The target is a bacterial nucleotidyl transferase of the AbiEii/AbiGii toxin family. Its binding site is a mostly helical surface on which leucines, valines, alanines and aromatic residues lie among acidic side chains, bordered by loops that include the start of the chain.

Target sequence: MVAALDRQHPRDLFDVRDLLANEGVTNELRRAFLVYLASHNRPMAEVLAPTRKPLGDEFERGFAGMTQEPVALAELETAREAIIAAVVTDMPDDHRRFLLGFKRGEPDWNLLGLADAQNLPAVLWKQRNLERLPADKRSELADALEKVLFPAGHDK

Starting minibinder, 78 residues: MERLIAGYSPELRREIESLESENPEAIKAFFFFYALDGFPPYQPVEVAAFVFSPSPEAKARYKARLTRILERMQRERQ

Here is the predicted structure of the unmutated complex.
């Protein structure tokens, strides 16, 4: 489960922000993230378009004052949006097409540039589970993902 | 990296920093996915070793090192 984007705890948001502060999301990290999604249990659309959760209670109880320099709640809310932008909004079109093709049961591993990833056991398992779905159900999941990856105004 | 691992024992921090010196992208990816809370607990190790290893021999080596790091991190966290 993607804790920074799923449960959205302040510590996870802070840690990911710090990891990305130096070089952001490099092309190699983007490709690794797509392999991670292709092997992950959770529906891709839910990871890529998370419902924002209130941070206030977790911030006050478990995070406030735990860093060497003070971190305001608003900084963590800004970090959440920056993480989503770096990972999702800035995603290249080739990567978007790869994810959608994968969800439709027709992955184009050349779009990813890591062809050997298709041999990872967890990737094979996820593909097998998609193949077992009724075609209508698989189409519904692919349509949900398409709305996240190609929203109005991104229609190409 | 220093802030990210500050809560771990000095021995564990040195091991993480040693791997960072050798392959900074592998350790960065591992921590990125670890913070994203992958499933199962070894998925961050598998993906990081797969993507950032220059050879099959290096993949096995990095997977072993990251596995030891993950297991130590889990013990020290709880």
């Amino acid at each position: 489960m993607v804790a920074a984007l799923d449960r959205q705890h302040p510590r996870d948001l802070f840690d990911v922000r710090d990891l990305l502060a130096n070089e952001g999301v490099t092309n190699e990290l983007r490709r690794a993230f797509l392999v991670y999604l292709a092997s992950h249990n959770r529906p891709m659309a839910e990871v890529l378009a998370p419902t924002r959760k209130p941070l206030g209670d977790e911030f006050e109880r478990g995070f406030a004052g735990m860093t060497q320099e003070p971190v305001a709640l608003a900084e963590l809310e800004t970090a959440r949006e920056a993480i989503i932008a770096a990972v999702v909004t800035d995603m290249p079109d080739d990567h978007r097409r790869f994810l959608l093709g994968f969800k439709r049961g027709e992955p184009d591993w050349n779009l990813l540039g890591l062809a050997d990833a298709q041999n990872l056991p967890a990737v094979l398992w996820k593909q097998r589970n998609l193949e077992r779905l009724p075609a209508d159900k698989r189409s519904e999941l692919a349509d949900a993902l398409e709305k996240v990856l190609f929203p109005a105004g991104h229609d190409k | 990296m220093e802030r990210l691992i500050a809560g771990y024992s000095p021995e564990l921090r040195r091991e993480i920093e040693s791997l960072e010196s050798e392959n900074p992208e592998a350790i960065k990816a591992f921590f990125f996915f670890y913070a994203l809370d992958g499933f199962p607990p070894y998925q961050p190790v598998e993906v990081a070793a797969f993507v950032f290893s220059p050879s099959p021999e290096a993949k096995a080596r990095y997977k072993a090192r990251l596995t030891r790091i993950l297991e130590r991190m889990q013990r020290e966290r709880q």

Every structure and binding outcome here came from a prediction, not a measurement.

In the starting model, binder helix 3 laid Phe31, Phe32, Phe33 and Leu36 across a hydrophobic patch that included target Val16, Leu19, Leu29 and Phe33. Binder helix 4 covered target Ala32, Val35 and Tyr36 and reached Leu120, while helix 1 contributed Leu4. Each variant was made from the working design, meaning the best one so far, and its substitutions were kept only if predicted binding improved.

## Variant 1: position 39

This variant changed binder phenylalanine 39 to arginine, replacing a loop residue that only grazed target Tyr36, His40 and Asn41. In terms of predicted binding, the substitution was neither a gain nor a loss relative to the working design. The arginine found no lasting partner, and the ring's light contacts had probably contributed little.

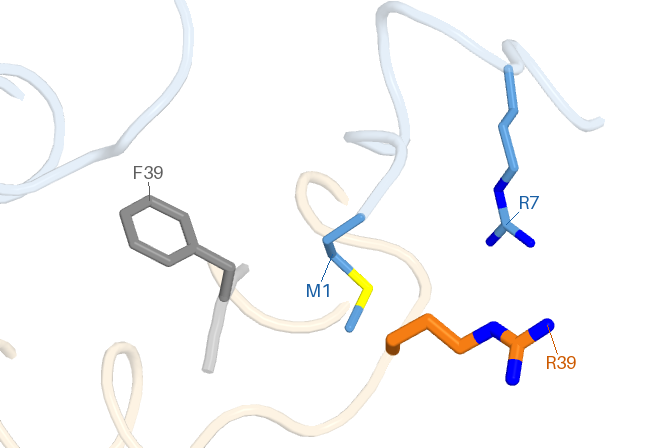
Binder phenylalanine 39 (gray) to arginine (orange) near target Met1 and Arg7 (blue), with the old binder laid onto the new pose. These views use one predicted model apiece and draw its polar contacts as dashes; the text goes by what most predictions agree on, which may be fewer bonds.

## Variant 2: positions 29, 33 and 37

Three binder substitutions came together: alanine 29 to serine, phenylalanine 33 to arginine and aspartate 37 to glycine. The phenylalanine had rested against target Ala32, Phe33 and Tyr36. The alanine had brushed target Leu29, and the aspartate the target's first three residues, Tyr36 and His40. The predicted outcome against the working design was a loss. The binder could not be placed reliably. Putting a charge into a hydrophobic patch is a plausible cause, though no substitution was isolated.

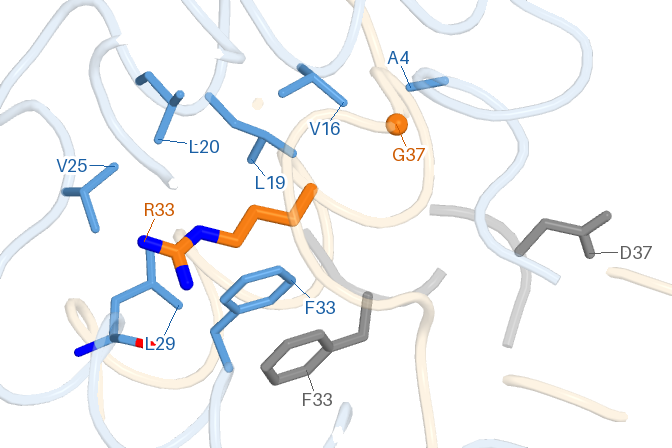
Binder aspartate 37 to glycine and phenylalanine 33 to arginine, laid onto the earlier pose, with target residues including Val16, Leu29 and Phe33.

## Variant 3: position 28

The substitution was binder lysine 28 to aspartate, in helix 3. The lysine had lain against target Leu19 and hydrogen-bonded to the backbone of target Gly24. With the aspartate included, the binder was expected to underperform the working design. Its pose was uncertain, but aspartate lacks lysine's long aliphatic stem and hydrogen-bond donor, and nearby target Glu23 may have repelled it.

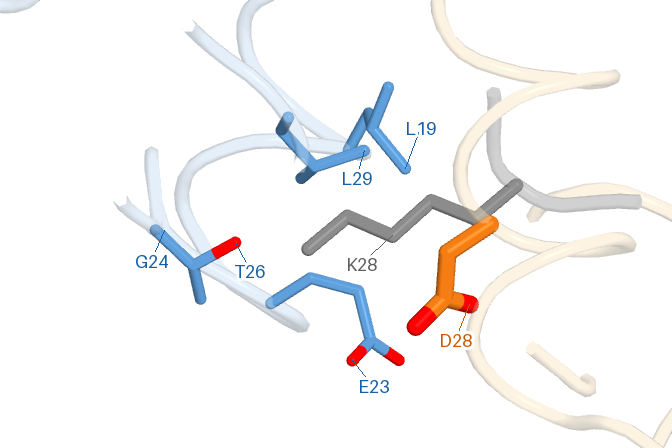
Binder lysine 28 to aspartate, with target Leu19, Glu23 and Gly24.

## Variant 4: position 33

Changing binder phenylalanine 33 to isoleucine removed the ring that met target Ala32, Phe33 and Tyr36. Computationally, this binder bound comparably to the working design. No dependable pose emerged, so the result only tentatively suggested that an aliphatic side chain could stand in for the ring.

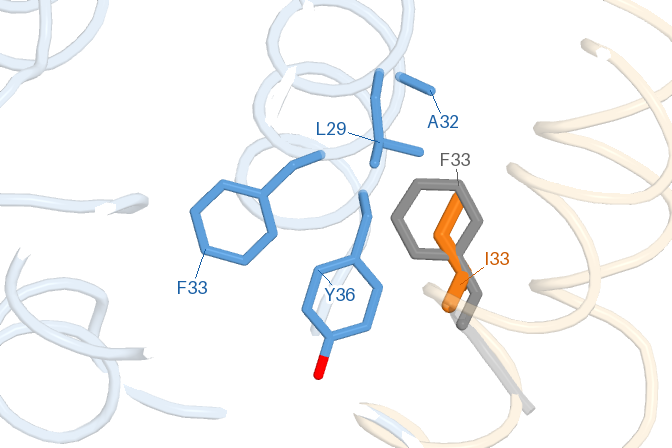
Binder phenylalanine 33 to isoleucine, with target Leu29, Ala32, Phe33 and Tyr36.

## Variant 5: position 31

This variant changed binder phenylalanine 31 to methionine, where helix 3 leaned on target Leu19. The binder with methionine matched the working design in predicted binding. The new side chain only skimmed that leucine, suggesting that close packing here was not essential.

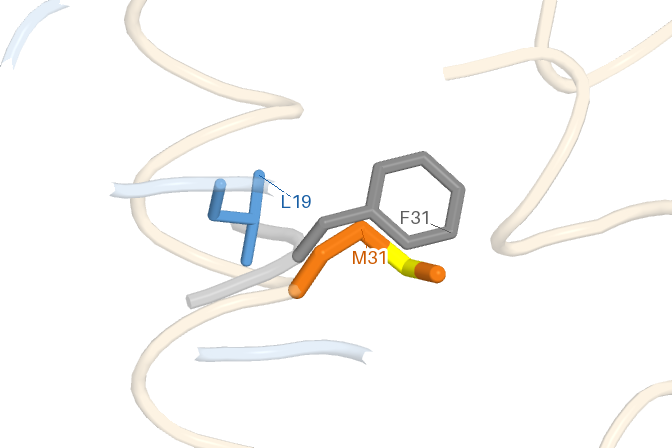
Binder phenylalanine 31 to methionine, beside target Leu19.

## Variant 6: position 33

The substitution was binder phenylalanine 33 to histidine, at the contact with target Ala32, Phe33 and Tyr36. For predicted binding, it was a step backward from the working design. The model gave no trustworthy placement. Since histidine keeps a ring and the tolerated isoleucine has none, hydrophobicity probably mattered more here than ring shape.

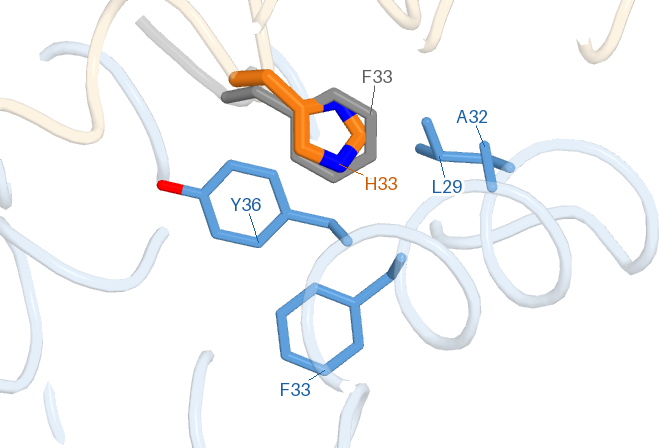
Binder phenylalanine 33 to histidine, among target Leu29, Ala32, Phe33 and Tyr36.

## Variant 7: position 50

In helix 4, the change was binder phenylalanine 50 to leucine. The ring had covered target Asp116, Ala117 and Leu120. Set against the working design, the computed outcome was a wash. Leucine reached the same residues, apparently supplying enough nonpolar bulk. Elsewhere, binder Arg3 gained a salt bridge to target Asp15.

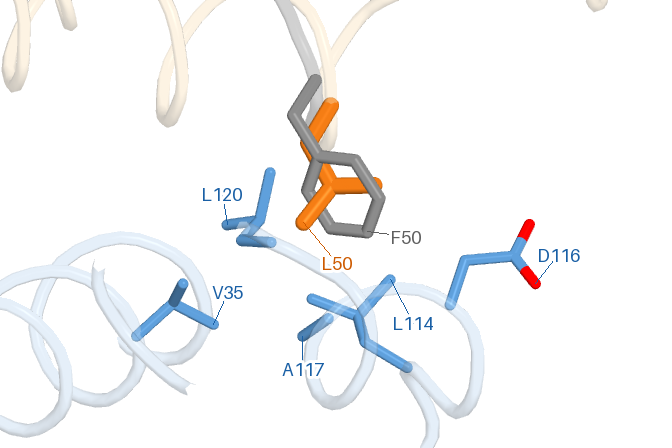
Binder phenylalanine 50 to leucine, with target Asp116, Ala117 and Leu120.

## Variant 8: position 52

This variant changed binder phenylalanine 52 to methionine, where helix 4 pressed on target Glu28 and Ala32. As long as it carried the methionine, the binder was predicted to trail the working design. Its contacts could not be assigned with confidence. A flexible chain may have been a poor replacement for a broad, rigid ring against the target helix.

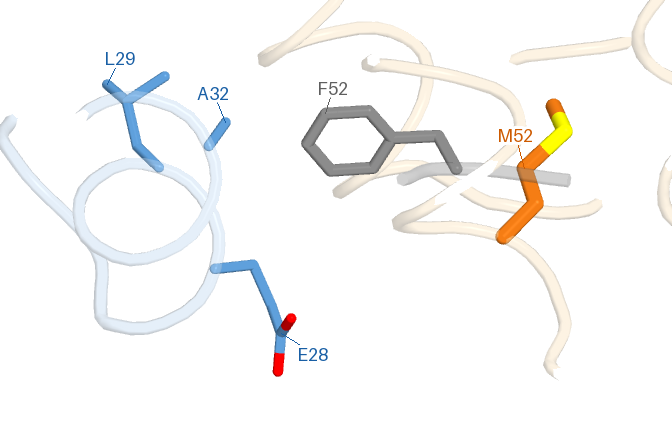
Binder phenylalanine 52 to methionine, with target Glu28, Leu29 and Ala32.

## Variant 9: positions 37, 39 and 43

The binder substitutions were aspartate 37 to tryptophan, phenylalanine 39 to asparagine and glutamine 43 to tyrosine. Both loop residues had made glancing contacts, including with target Tyr36 and His40, while the helix 4 glutamine had touched target Tyr36 and hydrogen-bonded to target Ser39. Computationally, the variant bound about as well as the working design.

The tryptophan settled on target Phe33 and Tyr36, and the asparagine had no stable contact. The tyrosine kept glutamine's interactions and also packed against target Ser39 and Ala122. Binder Glu25 gained a hydrogen bond to target Thr26, but binder Val47 lost target Tyr36, so gains and losses may have cancelled.

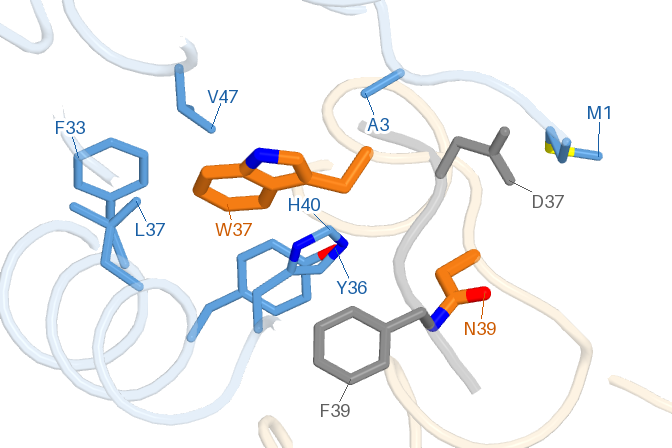
Binder aspartate 37 to tryptophan and phenylalanine 39 to asparagine, with target residues including Phe33, Tyr36 and His40.

## Variant 10: position 40

The change was binder proline 40 to threonine, at a loop position with no persistent target contact. The binder with threonine was predicted to outbind the working design, and replaced it. Threonine made no steady contact either, but binder Phe33 gained packing with target Leu29, and binder Ala35 formed a backbone hydrogen bond with target Ala4. Removing proline's backbone constraint may have let the neighboring helix settle.

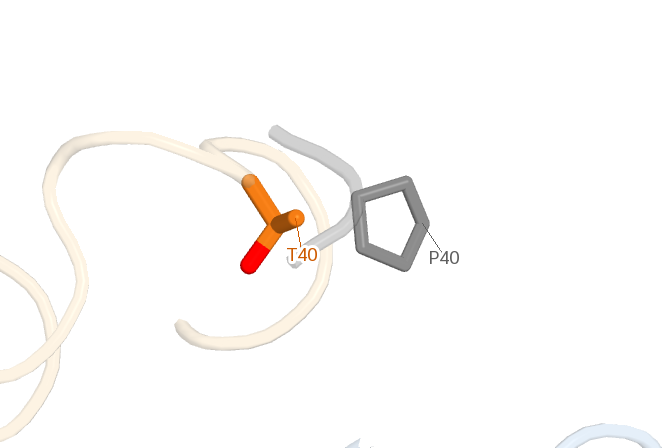
Binder proline 40 to threonine, with no target residue near enough to draw.

## Variant 11: position 4

This variant changed binder leucine 4 to isoleucine, where helix 1 met target Asp15 and Leu19. In terms of predicted binding, it improved on the working design and was kept. Isoleucine touched the same residues, while binder Arg3 gained a salt bridge to target Asp15. The shifted branch point may have fitted better. The bridge alone is a doubtful explanation, since it had appeared without benefit in variant 7.

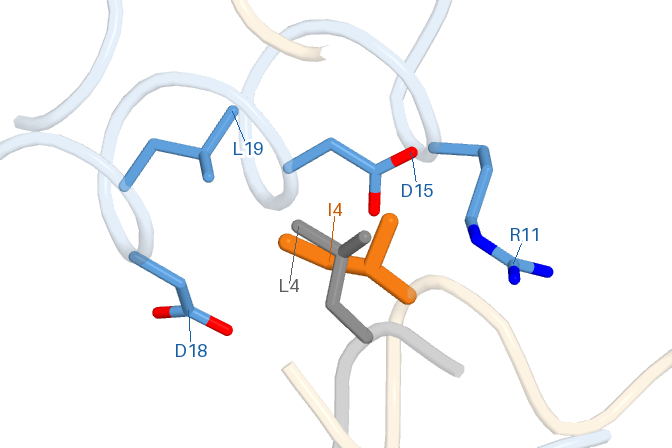
Binder leucine 4 to isoleucine, with target Arg11, Asp15, Asp18 and Leu19.

## Variant 12: position 39

The substitution was binder phenylalanine 39 to serine. By now the ring had no regular partner on the target. Compared with the working design, the predicted outcome was a gain, and serine was carried forward.

Serine also lacked a steady contact. However, binder Leu36 picked up target Tyr36 as binder Asp37 lost its packing there, and target His40 gained packing from binder Thr40 and a hydrogen bond from binder Gln43. A small residue may have let the loop rearrange, whereas the long arginine had brought no benefit in the starting design.

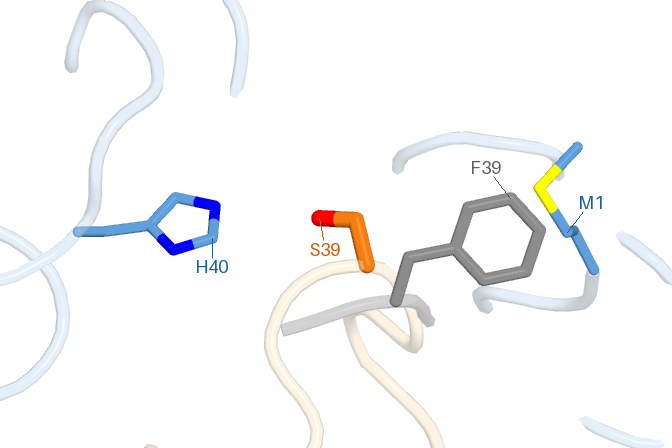
Binder phenylalanine 39 to serine, with target Met1 and His40.

## Variant 13: position 35

In helix 3, the change was binder alanine 35 to threonine. The alanine had sat against target Asp12. With threonine included, the binder was expected to track the working design closely, and the change was not kept. The larger side chain also reached target Val16, but binder Thr40 and Gln43 lost their contacts with target His40, perhaps offsetting that addition.

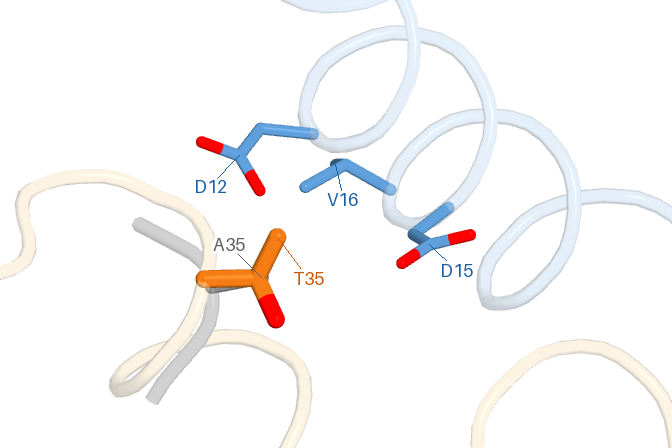
Binder alanine 35 to threonine, with target Asp12, Asp15 and Val16.

## Variant 14: positions 4, 33 and 77

This variant combined binder isoleucine 4 to asparagine, phenylalanine 33 to tryptophan and arginine 77 to tryptophan. The isoleucine had contacted target Asp15 and Leu19, and the phenylalanine target Leu29, Ala32, Phe33 and Tyr36. The arginine, in helix 5, had been close to the like charge of target Arg11. Computationally, the variant bound far less favorably than the working design. No reliable pose was found. Lost hydrophobic contact at binder position 4 or crowding at 33 could have contributed, but the effects could not be separated.

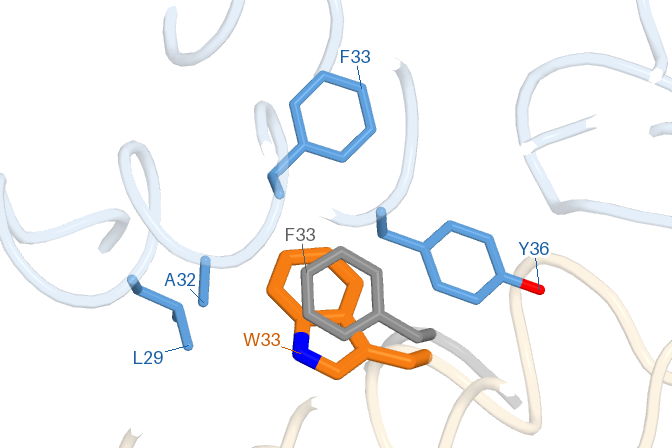
Binder phenylalanine 33 to tryptophan, with target Leu29, Ala32, Phe33 and Tyr36.

## Variant 15: positions 33, 35 and 44

This variant combined binder phenylalanine 33 to isoleucine, alanine 35 to threonine and proline 44 to alanine. The phenylalanine had contacted target Leu29, Ala32, Phe33 and Tyr36, and the alanine target Asp12, while the helix 4 proline had no consistent contact. The binder with all three was predicted to outbind the working design by a wide margin, and took its place.

Isoleucine kept the ring's partners except target Leu29. Threonine touched target Asp12 and Val16, with a backbone hydrogen bond to target Ala4, and the new alanine met target Tyr36. Binder Lys28 traded its bond to target Gly24 for a salt bridge with Glu23, and binder Phe32 and Tyr34 reached target Phe33 and Val2, respectively. Binder Leu36 lost target Tyr36, and binder Asp37 its hydrogen bond to target His40.

Replacing proline may have regularized helix 4. The other two substitutions had been neutral singly in earlier designs, but the alanine was never tried alone, so the gain belonged to the combination.

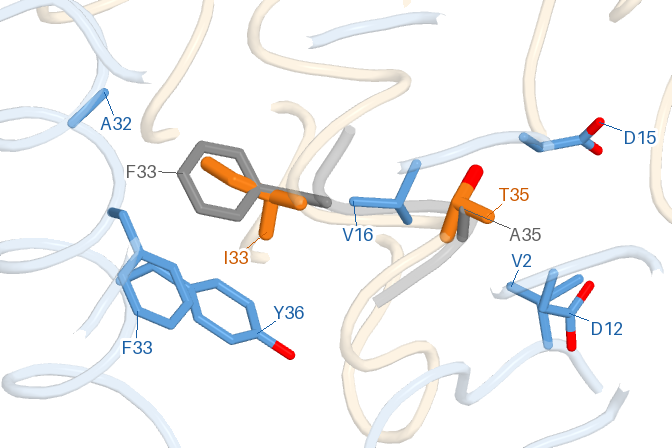
Binder alanine 35 to threonine and phenylalanine 33 to isoleucine, with target residues including Asp12, Val16, Phe33 and Tyr36.

## Variant 16: position 52

The substitution was binder phenylalanine 52 to valine, at the contact with target Glu28 and Ala32. In predicted binding, it was a large step backward from the working design. Valine had no lasting hold on the target. Binder Lys28 lost a hydrogen bond to the backbone of target Leu19, and binder Phe31 and Tyr34 lost their packing, although binder Gln43 and Val51 gained contacts with target Ser39 and Val35. Together with the methionine result, this suggested a need for the ring's reach and flat face.

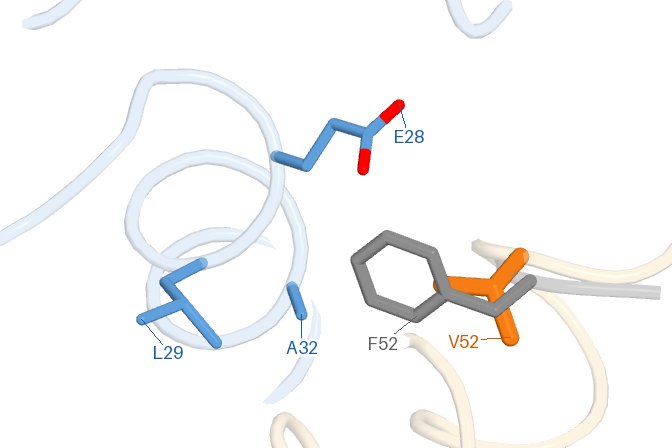
Binder phenylalanine 52 to valine, with target Glu28, Leu29 and Ala32.

## Variant 17: position 50

Changing binder phenylalanine 50 to alanine removed the ring over target Asp116, Ala117 and Leu120. The computed outcome relative to the working design was a heavy loss. Alanine retained only target Leu120. Binder Arg3, Lys28 and Leu36 also lost interactions with target Asp15, Leu19 and Val16, respectively, despite new contacts from binder Phe32 and Asp37. Since leucine had been tolerated, the likely requirement was hydrophobic bulk.

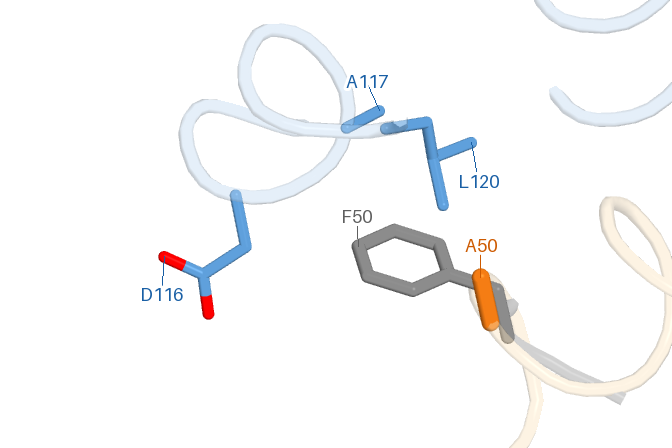
Binder phenylalanine 50 to alanine, with target Asp116, Ala117 and Leu120.

## Variant 18: position 33

The change was binder isoleucine 33 to leucine, against target Ala32, Phe33 and Tyr36. With leucine in place, the binder was expected to stay level with the working design, so isoleucine remained. Leucine lost target Ala32 but kept both aromatic partners, suggesting some latitude in the shape of this hydrophobic side chain.

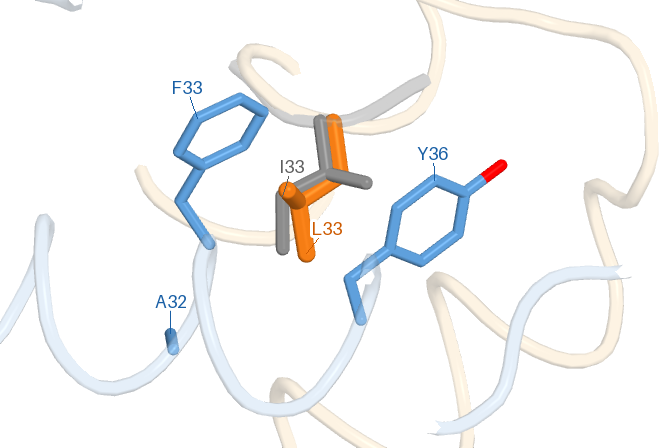
Binder isoleucine 33 to leucine, with target Ala32, Phe33 and Tyr36.

## Variant 19: positions 31, 40 and 47

The binder substitutions were phenylalanine 31 to leucine, threonine 40 to histidine and valine 47 to arginine. The phenylalanine had touched target Leu19, and the threonine had hydrogen-bonded to target Tyr36 and rested on target His40. The helix 4 valine had nestled among target Ala32, Val35 and Tyr36. Computationally, this binder bound much less favorably than the working design. Its placement was unresolved. A long, charged arginine in valine's hydrophobic niche is a likely culprit, though the other changes may have contributed.

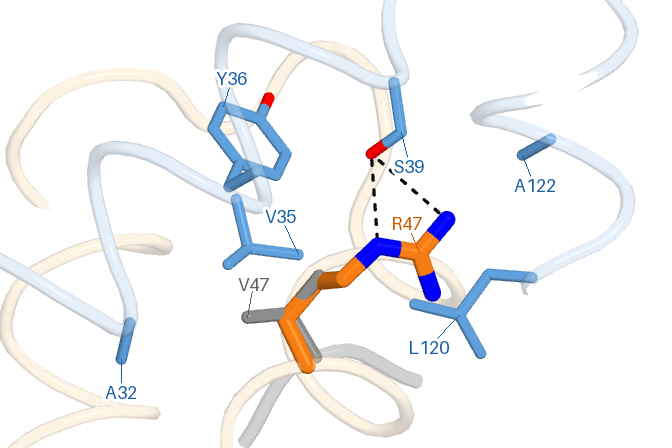
Binder valine 47 to arginine, with target residues including Ala32, Val35 and Tyr36.

## The resulting design and what the target favors

Variant 15 was the best design overall, with a confidently modelled interface and far better predicted binding than the start. It carried leucine 4 to isoleucine, phenylalanine 33 to isoleucine, alanine 35 to threonine, phenylalanine 39 to serine, proline 40 to threonine and proline 44 to alanine.

Final sequence: MERIIAGYSPELRREIESLESENPEAIKAFFFIYTLDGSTPYQAVEVAAFVFSPSPEAKARYKARLTRILERMQRERQ

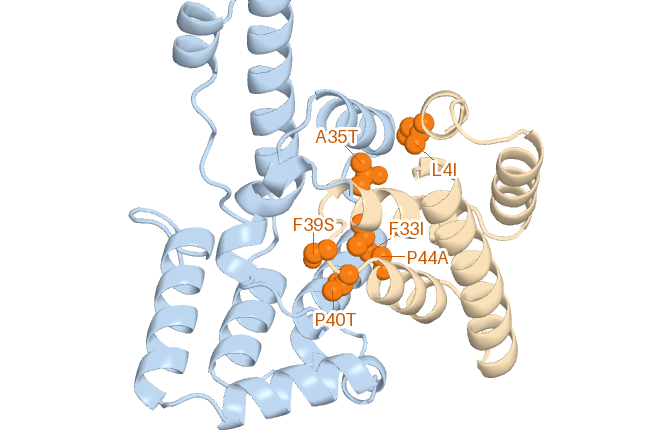
The final complex, with the target pale blue, the binder pale orange and side chains that differ from the start as orange spheres.

The predictions favored a hydrophobic center, with binder Phe32, Ile33, Leu36, Val47 and Val51 covering the surface around target Val16, Ala32, Phe33 and Tyr36. Binder position 33 accepted phenylalanine, isoleucine or leucine. Position 50 needed bulk, from phenylalanine or leucine, and position 52 preferred phenylalanine, while position 31 tolerated methionine.

Around that center, the best model had binder Ile4 against target Leu19 and positive charges facing the target's acids, with binder Arg3 at target Asp15 and Asp18 and binder Lys28 at target Glu23. Binder Thr35, Leu36 and Gly38 made backbone hydrogen bonds to the start of the target chain. The predictions also favored small polar residues at binder positions 39 and 40, probably for their effect on loop shape, and Ala44 in combination with Ile33 and Thr35.

They argued against giving the binder aspartate at 28, histidine at 33, alanine at 50, or methionine or valine at 52. Asparagine at 4, arginine or tryptophan at 33 and arginine at 47 also looked best avoided, though these were seen only alongside other substitutions.